# Reading a nanobody interface with a STAS/SEC14 domain protein

The target is a STAS/SEC14 domain-containing protein from Gammaproteobacteria, and the sequence used here may represent just one domain of it. The binding site combines a strand near its N-terminus with a neighbouring helix and nearby loops.

Target sequence: MQTLEGESMFTVKQVGDNRLEVHLIGSVNRSEMDTALDVLIRASETMEQGTMLYIVKDFAVPELPALVSEIAKIPALLRAMHSFERIAVVADEAWVRKVSEIKGALMPSLEIKAFTPAEVEIAEQWLDALPIAS

The binder is a nanobody (VHH) of 122 residues.

Starting sequence: QVQLQESGGGLVQAGGSLRLSCAVSGSSLSLYDMGWYRQAPGKQREFVASITRGGSTNYRDSVKGRFTISRDNAKNTVYLQMNSLKPEDTAVYYCNAVRKTYDDGFTMKTYWGQGTQVTVSS

Folding the sequences together gives this model.
């Protein structure tokens, strides 16, 4: 169980045509999570085979597997995921292990990969790996 | 630096009343949507009441009709008037402030106070 103290921050910024950069710093309550999901869904509507760099810092979610299961039941969010080819999650080592465990169960065309904060540059390179024009 | 300081908590008998205050420093209250949350021992923090910059309010069902949130932008303070208190209202009460900006993408920044204890005895 965790408590919120101090401050938190959530940002979404489109970088170029096909990249969303999302930061979540600190913990969020239910209302803030609802807002964050709505913003992400709306931002995803302009994406076509895009990528996402999702940076999570100082975030503690005590029941992450249960939270992921509940989010997967949201049709609008699942549909928004169709806008992306790759999502890189940059988070603490404990988070990296959990994200890696759920890879491959989502969508055939979507790859989700986790990285530590020291690996941000590698994450960006992974997201950039296939912008191949003919 | 934005800071939130709660006050007005204490020990009160069931059926009694308390008024909590949340003073904002380092920024103008007029920029923020404000809220009150509470956390009892062993439980997750839960929503109690909110008031937008425009004055619209929302309440948790279990406190509707008993609690009133208000804001005084001139005093940079938000209040929670709590009437007909019950032992189940016992908790640490936290004030929060939320600012949303749209300058370059979307940013939502949230600040929390340190909390004030409310104890309702039977």
């Amino acid at each position: 169980m965790q408590t919120l103290e101090g401050e938190s921050m959530f940002t979404v910024k489109q970088v170029g045509d096909n990249r969303l950069e999302v930061h979540l710093i600190g913990s969020v309550n239910r209302s803030e999570m609802d807002t964050a999901l709505d913003v992400l869904i709306r931002a995803s509507e302009t994406m076509e085979q895009g990528t996402m760099l999702y940076i999570v810092k100082d975030f503690a979610v005590p029941e992450l597997p249960a939270l992921v299961s509940e989010i997967a039941k949201i049709p609008a969010l699942l549909r928004a995921m169709h806008s992306f080819e790759r999502i890189a999650v940059v988070a603490d080592e404990a988070w990296v292990r959990k994200v890696s465990e759920i890879k491959g169960a989502l969508m055939p065309s979507l790859e989700i990969k986790a990285f530590t904060p020291a690996e941000v540059e590698i994450a960006e390179q992974w997201l950039d790996a296939l912008p191949i024009a003919s | 630096q934005v800071q939130l300081q709660e006050s007005g908590g204490g020990l009160v008998q069931a059926g009694g009343s308390l008024r909590l205050s949340c003073a904002v420093s380092g920024s103008s209250l007029s920029l923020y949507d404000m809220g009150w949350y509470r956390q009892a021992p062993g439980k997750q923090r839960e929503f109690v009441a909110s008031i937008t910059r425009g004055g619209s309010t929302n309440y948790r069902d279990s406190v509707k009709g008993r609690f009133t949130i208000s804001r005084d932008n001139a005093k940079n303070t938000v209040y929670l008037q709590m009437n007909s208190l019950k032992p189940e209202d016992t908790a640490v009460y936290y004030c929060n402030a939320v600012r949303k900006t749209y300058d370059d993408g979307f940013t939502m920044k949230t600040y929390w106070g340190q909390g004030t204890q409310v104890t309702v005895s039977s």

Residues are numbered sequentially along each chain, not by an antibody numbering scheme. All structures and effects described here are computed, and none has been confirmed by experiment.

In the starting model, the nanobody's CDR3 lies alongside the target strand. Binder residues Phe106, Met108 and Thr110, together with framework Trp112, form backbone hydrogen bonds to target Val12, Phe10, Ser8 and Gly6, respectively. The side chains of the first three reach toward the target helix that carries Glu32, Thr35 and Val39. Between them, binder Thr107, Lys109 and Tyr111 rest against target Thr11, Met9 and Glu7. Binder Asp104 forms a salt bridge with target Lys13, and framework Tyr37 hydrogen-bonds to target Asn29.

Each mutant carries one replacement and is compared with its parent, the best design up to that point.

## Mutant 1: F106V

Next to the parent, the F106V mutant is predicted to bind the target worse. Binder Phe106, in CDR3, lays its ring against target Phe10 and Val39, spanning strand and helix. Valine keeps the backbone bond to Val12 and touches Thr35 and Val39, but no longer reaches Phe10.

Other contacts shift too. Binder Asp104 trades its salt bridge with target Lys13 for a backbone bond to Gln14, and binder Thr107 leaves target Thr11, while binder Lys100 gains a hydrogen bond to target Thr35. These new contacts apparently do not make up for what is lost.

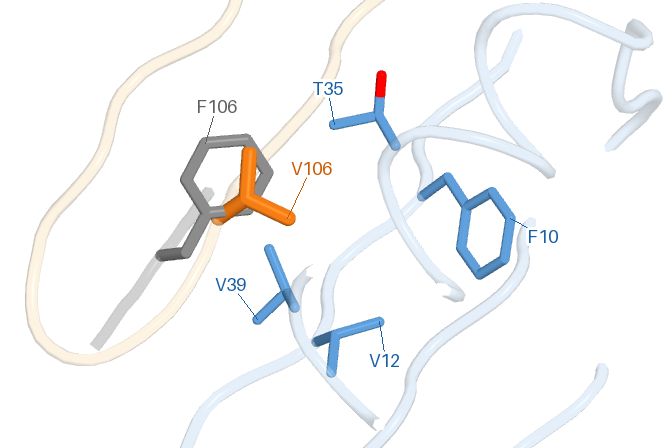
F106V is shown with target Phe10, Val12, Thr35 and Val39, with the old side chain in gray, the new one in orange and target residues in blue. The close-ups each come from a single predicted structure, whose polar contacts are dashed; the discussion ignores those that don't recur across predictions.

## Mutant 2: F106I

Under F106I, predicted binding is impaired. Isoleucine is a carbon larger than valine, yet it also misses target Phe10, keeping only the Val39 contact and the backbone bond to Val12. Binder Asp104 again moves to target Gln14, while binder Asp103 takes over the salt bridge with Lys13 and binder Met108 gains contact with target Ala36. Being hydrophobic seems insufficient to stand in for the ring.

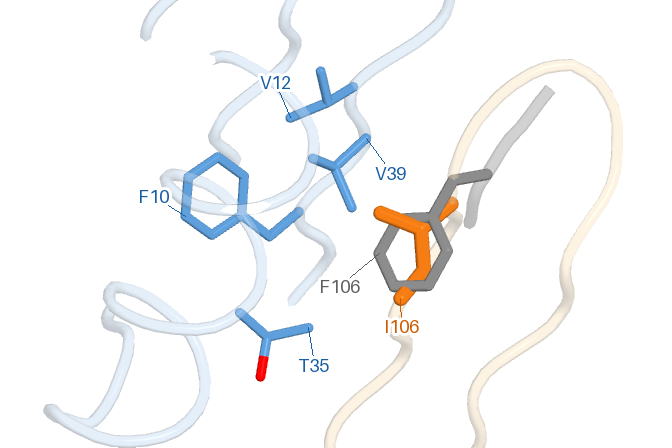
F106I is shown with target Phe10, Val12, Thr35 and Val39.

## Mutant 3: F106S

With F106S in place, binding is expected to be much weaker than for the parent. The mutant cannot be placed reliably on the target, so there are no new contacts to read. A small, polar serine would probably leave the greasy surface of target Phe10 and Val39 uncovered.

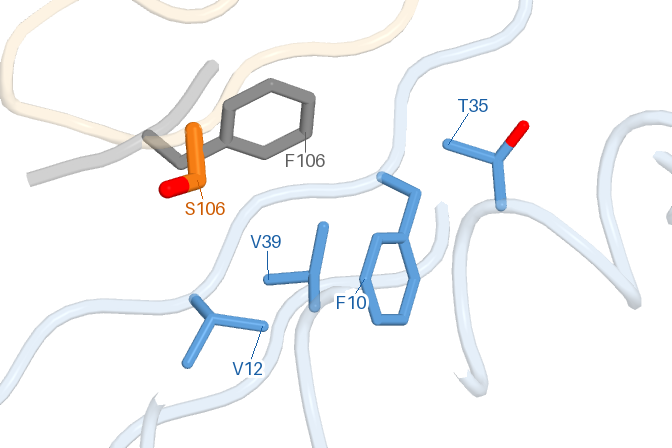
F106S is shown with target Phe10, Val12, Thr35 and Val39.

## Mutant 4: F106L

The F106L mutant is predicted to lose a great deal of affinity. Leucine is often a conservative substitute for phenylalanine, but here the modelling yields no trustworthy complex. It may lack the flat face that the parent presents to target Phe10 and Val39, though that alone cannot explain why it fares worse than valine or isoleucine.

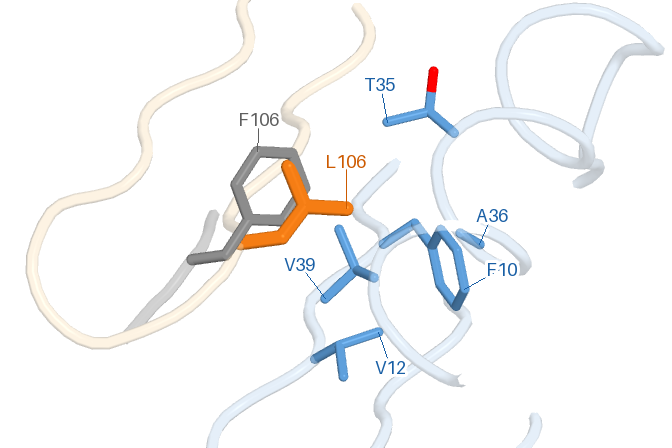
F106L is shown with target Phe10, Val12, Thr35, Ala36 and Val39.

## Mutant 5: D104N

With D104N in place, the modelled nanobody engages the target about as well as the parent does. Binder Asp104, in CDR3, lies against target Lys13 and pairs with its charge. Asparagine has a similar shape but is neutral, and it only grazes the lysine.

The salt bridge therefore appears to contribute little, as is common where water competes for both charges at the rim of an interface. With no gain, the starting design remains the parent.

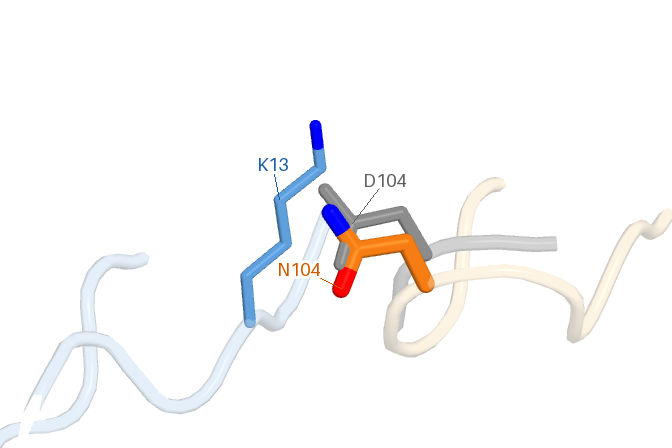
D104N is shown with target Lys13.

## Mutant 6: F106K

Next to the parent, the F106K mutant is predicted to bind far worse. No dependable binding geometry emerges. Lysine offers a flexible chain and a positive charge where the parent has a rigid ring against target Phe10 and Val39, and neither of those residues can satisfy a charge.

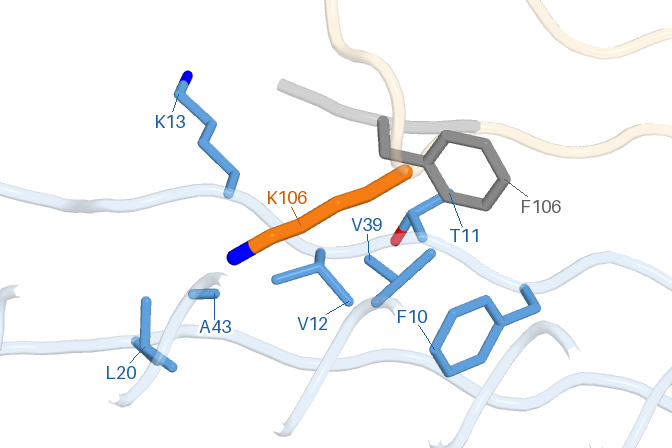
F106K is shown laid onto the parent's pose, with target Phe10, Thr11, Val12, Lys13, Leu20, Val39 and Ala43.

## Mutant 7: F106W

Under F106W, computed binding is impaired. Tryptophan preserves the contacts with target Phe10 and Val39 and the backbone bond to Val12, and it also reaches Thr35. The contacts do not explain the decline, though the larger ring may fit less comfortably between strand and helix. Touching more of the target does not guarantee a better design.

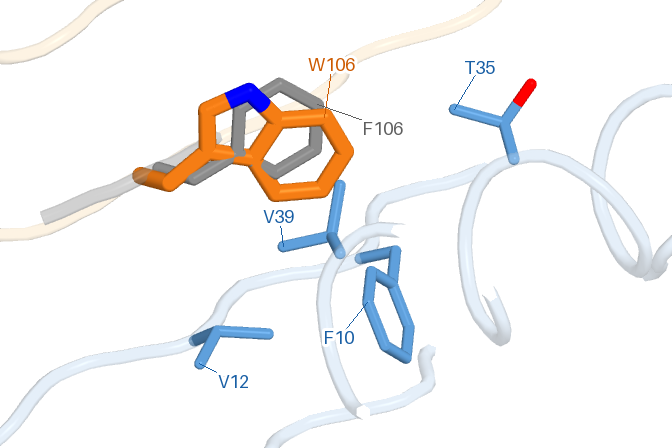
F106W is shown with target Phe10, Val12, Thr35 and Val39.

## Mutant 8: N96H

With N96H in place, predicted binding is stronger than for the parent. Binder Asn96, at the base of CDR3, makes only marginal contact with target Asn29 and Glu32. Histidine reaches farther and forms a hydrogen bond to Glu32.

Around it, binder Thr110 switches its hydrogen bond from target Glu32 to Ser8, and binder Tyr37 no longer lies snugly against target Asn29. A plausible reading is that the imidazole ring gives the acidic Glu32 a better-placed donor. N96H is carried forward, and this mutant becomes the parent.

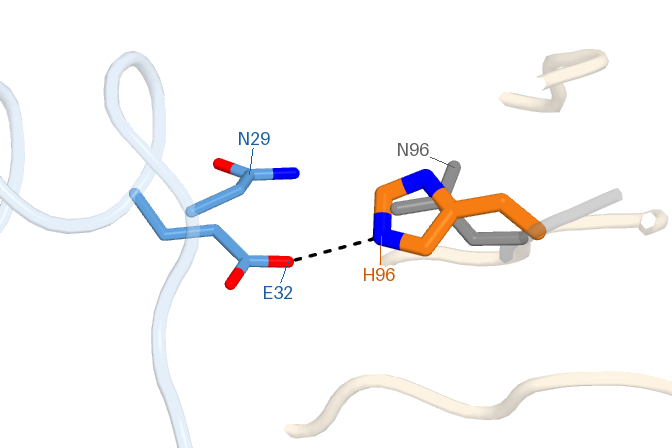
N96H is shown with target Asn29 and Glu32.

## Mutant 9: K109L

The K109L mutant is expected to keep roughly the affinity of its parent. Binder Lys109, in CDR3, rests on target Met9, and leucine does the same. The hydrocarbon portion of lysine probably already supplies what this contact needs, with the charge mattering little. Lysine stays.

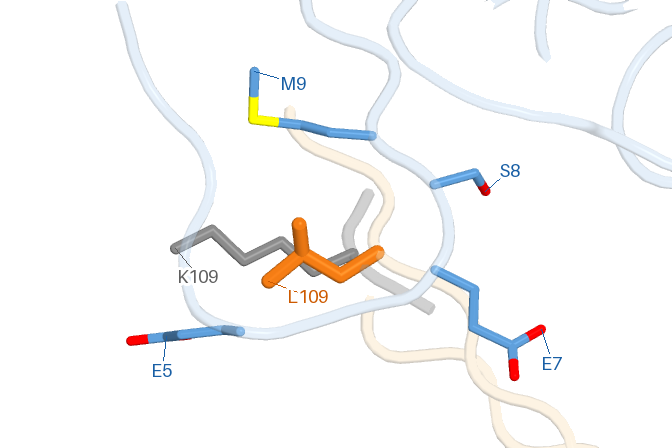
K109L is shown with target Glu5, Glu7, Ser8 and Met9.

## Mutant 10: F106L

With F106L added to the His96 parent, the target is engaged far worse in the prediction. This time a complex can be read, and leucine retains the contacts with target Phe10 and Val39 and the backbone bond to Val12. Binder Asp104 loses its close packing on target Lys13, and binder Met108 loses contact with target Thr35.

These changes seem modest for so large a drop. Still, leucine has now fared badly in both backgrounds, which suggests that reaching the same neighbours is not the same as fitting them.

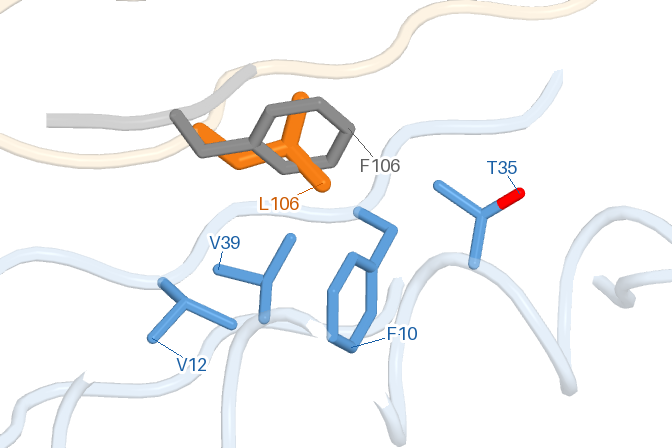
F106L is shown with target Phe10, Val12, Thr35 and Val39.

## Mutant 11: F106M

Next to the parent, the F106M mutant is computed to bind far worse. Methionine also keeps the contacts with target Phe10, Val39 and Val12, and binder Thr110 even regains its hydrogen bond to target Glu32. Nothing here accounts for the loss. One possibility is that a flexible chain covers the patch less well than a flat ring and pays more to be held still.

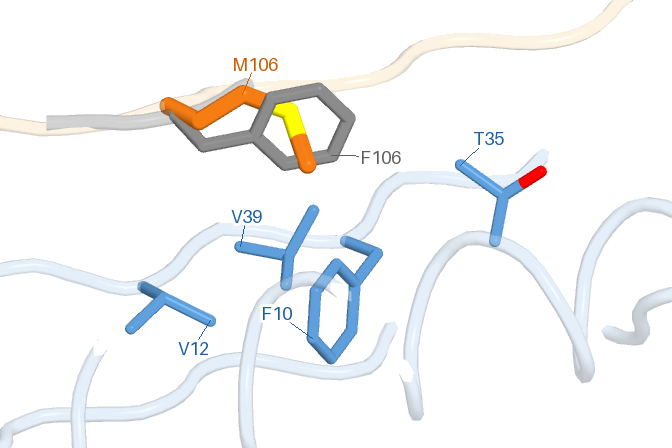
F106M is shown with target Phe10, Val12, Thr35 and Val39.

## Mutant 12: M108V

Under M108V, predicted binding is severely impaired. In the parent, binder Met108 sits in the middle of the paired CDR3 segment, with its backbone bonded to target Phe10 and its side chain against Glu32 and Thr35. The valine mutant has no credible placement on the target. Valine is short and branches close to the backbone, so it may be unable to reach the helix.

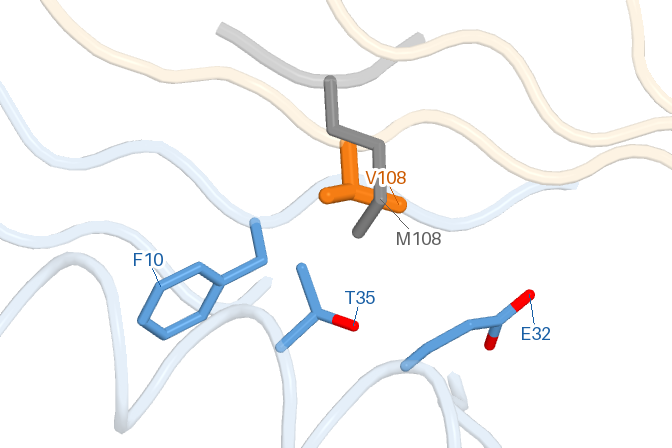
M108V is shown with target Phe10, Glu32 and Thr35.

## Mutant 13: M108L

With M108L in place, modelled binding is about the same as for the parent. Leucine keeps the backbone bond to target Phe10 and the contact with Glu32, although the Thr35 contact goes, as does the hydrogen bond from binder Thr110 to target Ser8. Together with the valine result, this suggests that position 108 needs reach more than it needs methionine itself. The parent keeps Met108.

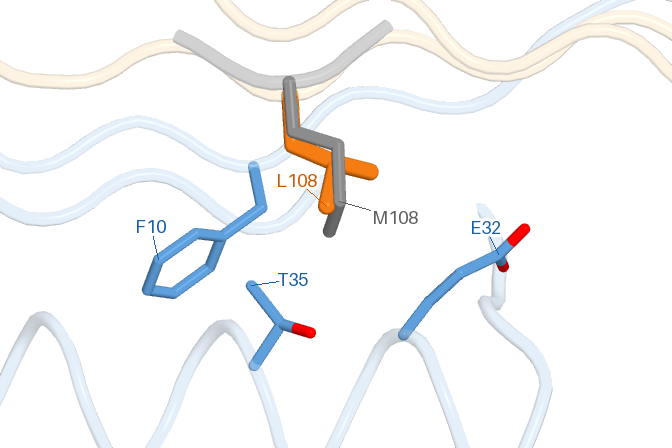
M108L is shown with target Phe10, Glu32 and Thr35.

## Mutant 14: T107D

The T107D mutant is predicted to lose much of its affinity. Binder Thr107, in CDR3, lies against target Thr11, and aspartate keeps that contact. Farther along the pairing, however, binder Trp112 loses its backbone bond to target Gly6.

Threonine favors an extended strand, whereas aspartate is a poor strand former and brings a charge with no evident partner. The replacement may therefore unsettle the segment as a whole.

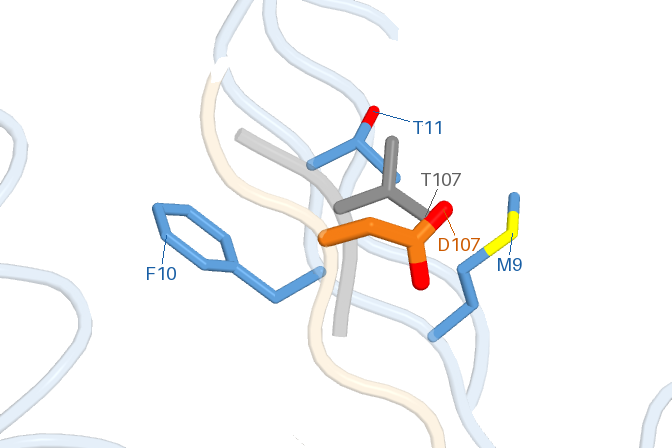
T107D is shown with target Met9, Phe10 and Thr11.

## Mutant 15: T110G

With T110G in place, the target is predicted to be engaged better than by the parent. Binder Thr110, in CDR3, pairs its backbone with target Ser8, makes a further hydrogen bond to that residue and presses against Glu32. Glycine gives up the Glu32 contact but keeps the pairing, and its backbone also supplies the further bond to Ser8.

The gain is not obvious from these contacts. Removing the side chain may relieve crowding at target Glu32, which now also accommodates binder His96. T110G is carried forward alongside N96H.

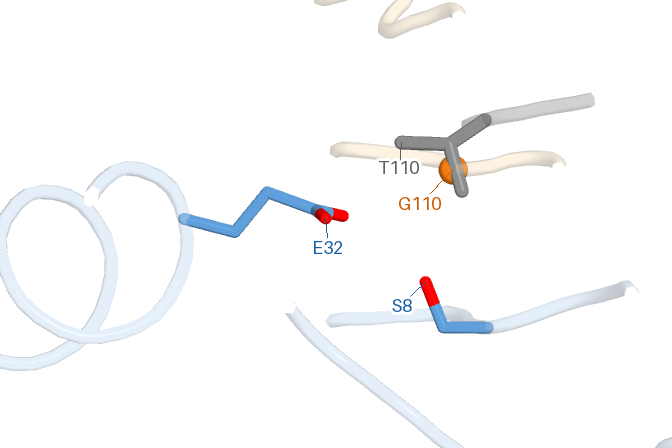
T110G is shown with target Ser8 and Glu32.

## Mutant 16: F106R

Next to this new parent, the F106R mutant is expected to bind far worse. As with lysine, the modelling settles on no reliable complex. Arginine has a flat end group, but it is charged and strongly hydrated, and is probably a poor match for the nonpolar target Phe10 and Val39.

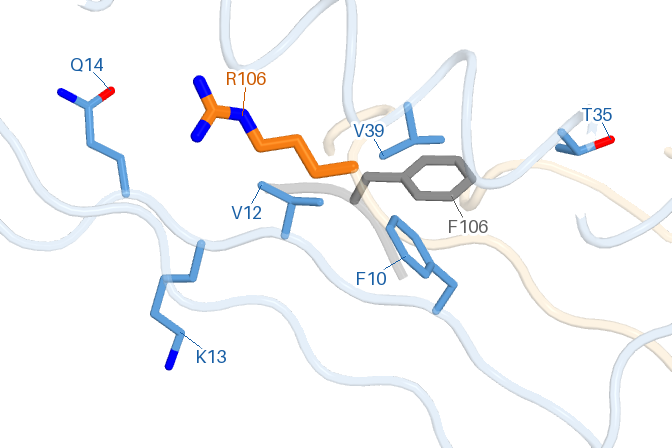
F106R is shown with target Phe10, Val12, Lys13, Gln14, Thr35 and Val39.

## The resulting design

The best design overall combines N96H and T110G and is predicted to bind far better than the starting nanobody, with moderate confidence in its modelled interface.

Final sequence: QVQLQESGGGLVQAGGSLRLSCAVSGSSLSLYDMGWYRQAPGKQREFVASITRGGSTNYRDSVKGRFTISRDNAKNTVYLQMNSLKPEDTAVYYCHAVRKTYDDGFTMKGYWGQGTQVTVSS

The backbone pairing along the target strand is intact. Binder His96 now hydrogen-bonds to both target Asn29 and Glu32, and binder Val98 also lies against Glu32. In the framework, Tyr37 contacts target Asn29 and Glu63, Gln44 rests on Glu63 and Pro65, and Trp112 reaches Ser27 and Asn29.

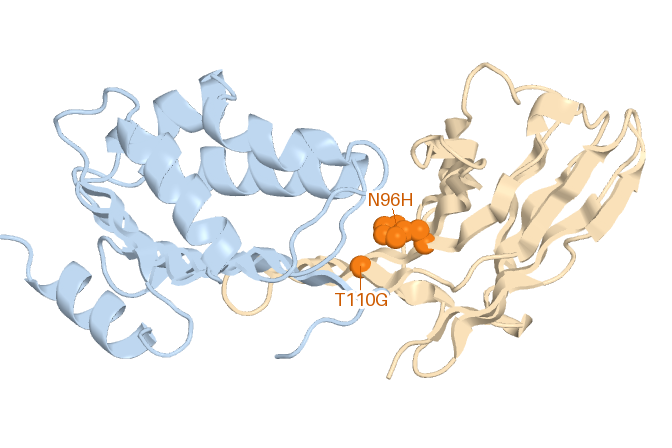
The whole final complex is shown with the target in pale blue, the binder in pale orange and the side chains that differ from the start as orange spheres.

## What this target wants from a binder

The predictions favor an extended CDR3 that pairs with the target backbone from Gly6 to Val12 while its side chains meet the adjacent helix. At binder position 106 they favor phenylalanine, against target Phe10 and Val39, over every alternative tried. Position 108 appears to need a hydrophobic side chain long enough to reach target Glu32, either methionine or leucine. Histidine is favored at 96 as a hydrogen-bond partner for Glu32, and with it present, glycine is favored at 110.

The charges at binder positions 104 and 109 appear dispensable, since asparagine and leucine, respectively, leave predicted binding about unchanged. The replacements to avoid are aliphatic, polar, charged or bulkier residues at 106, valine at 108, and aspartate in place of threonine at 107.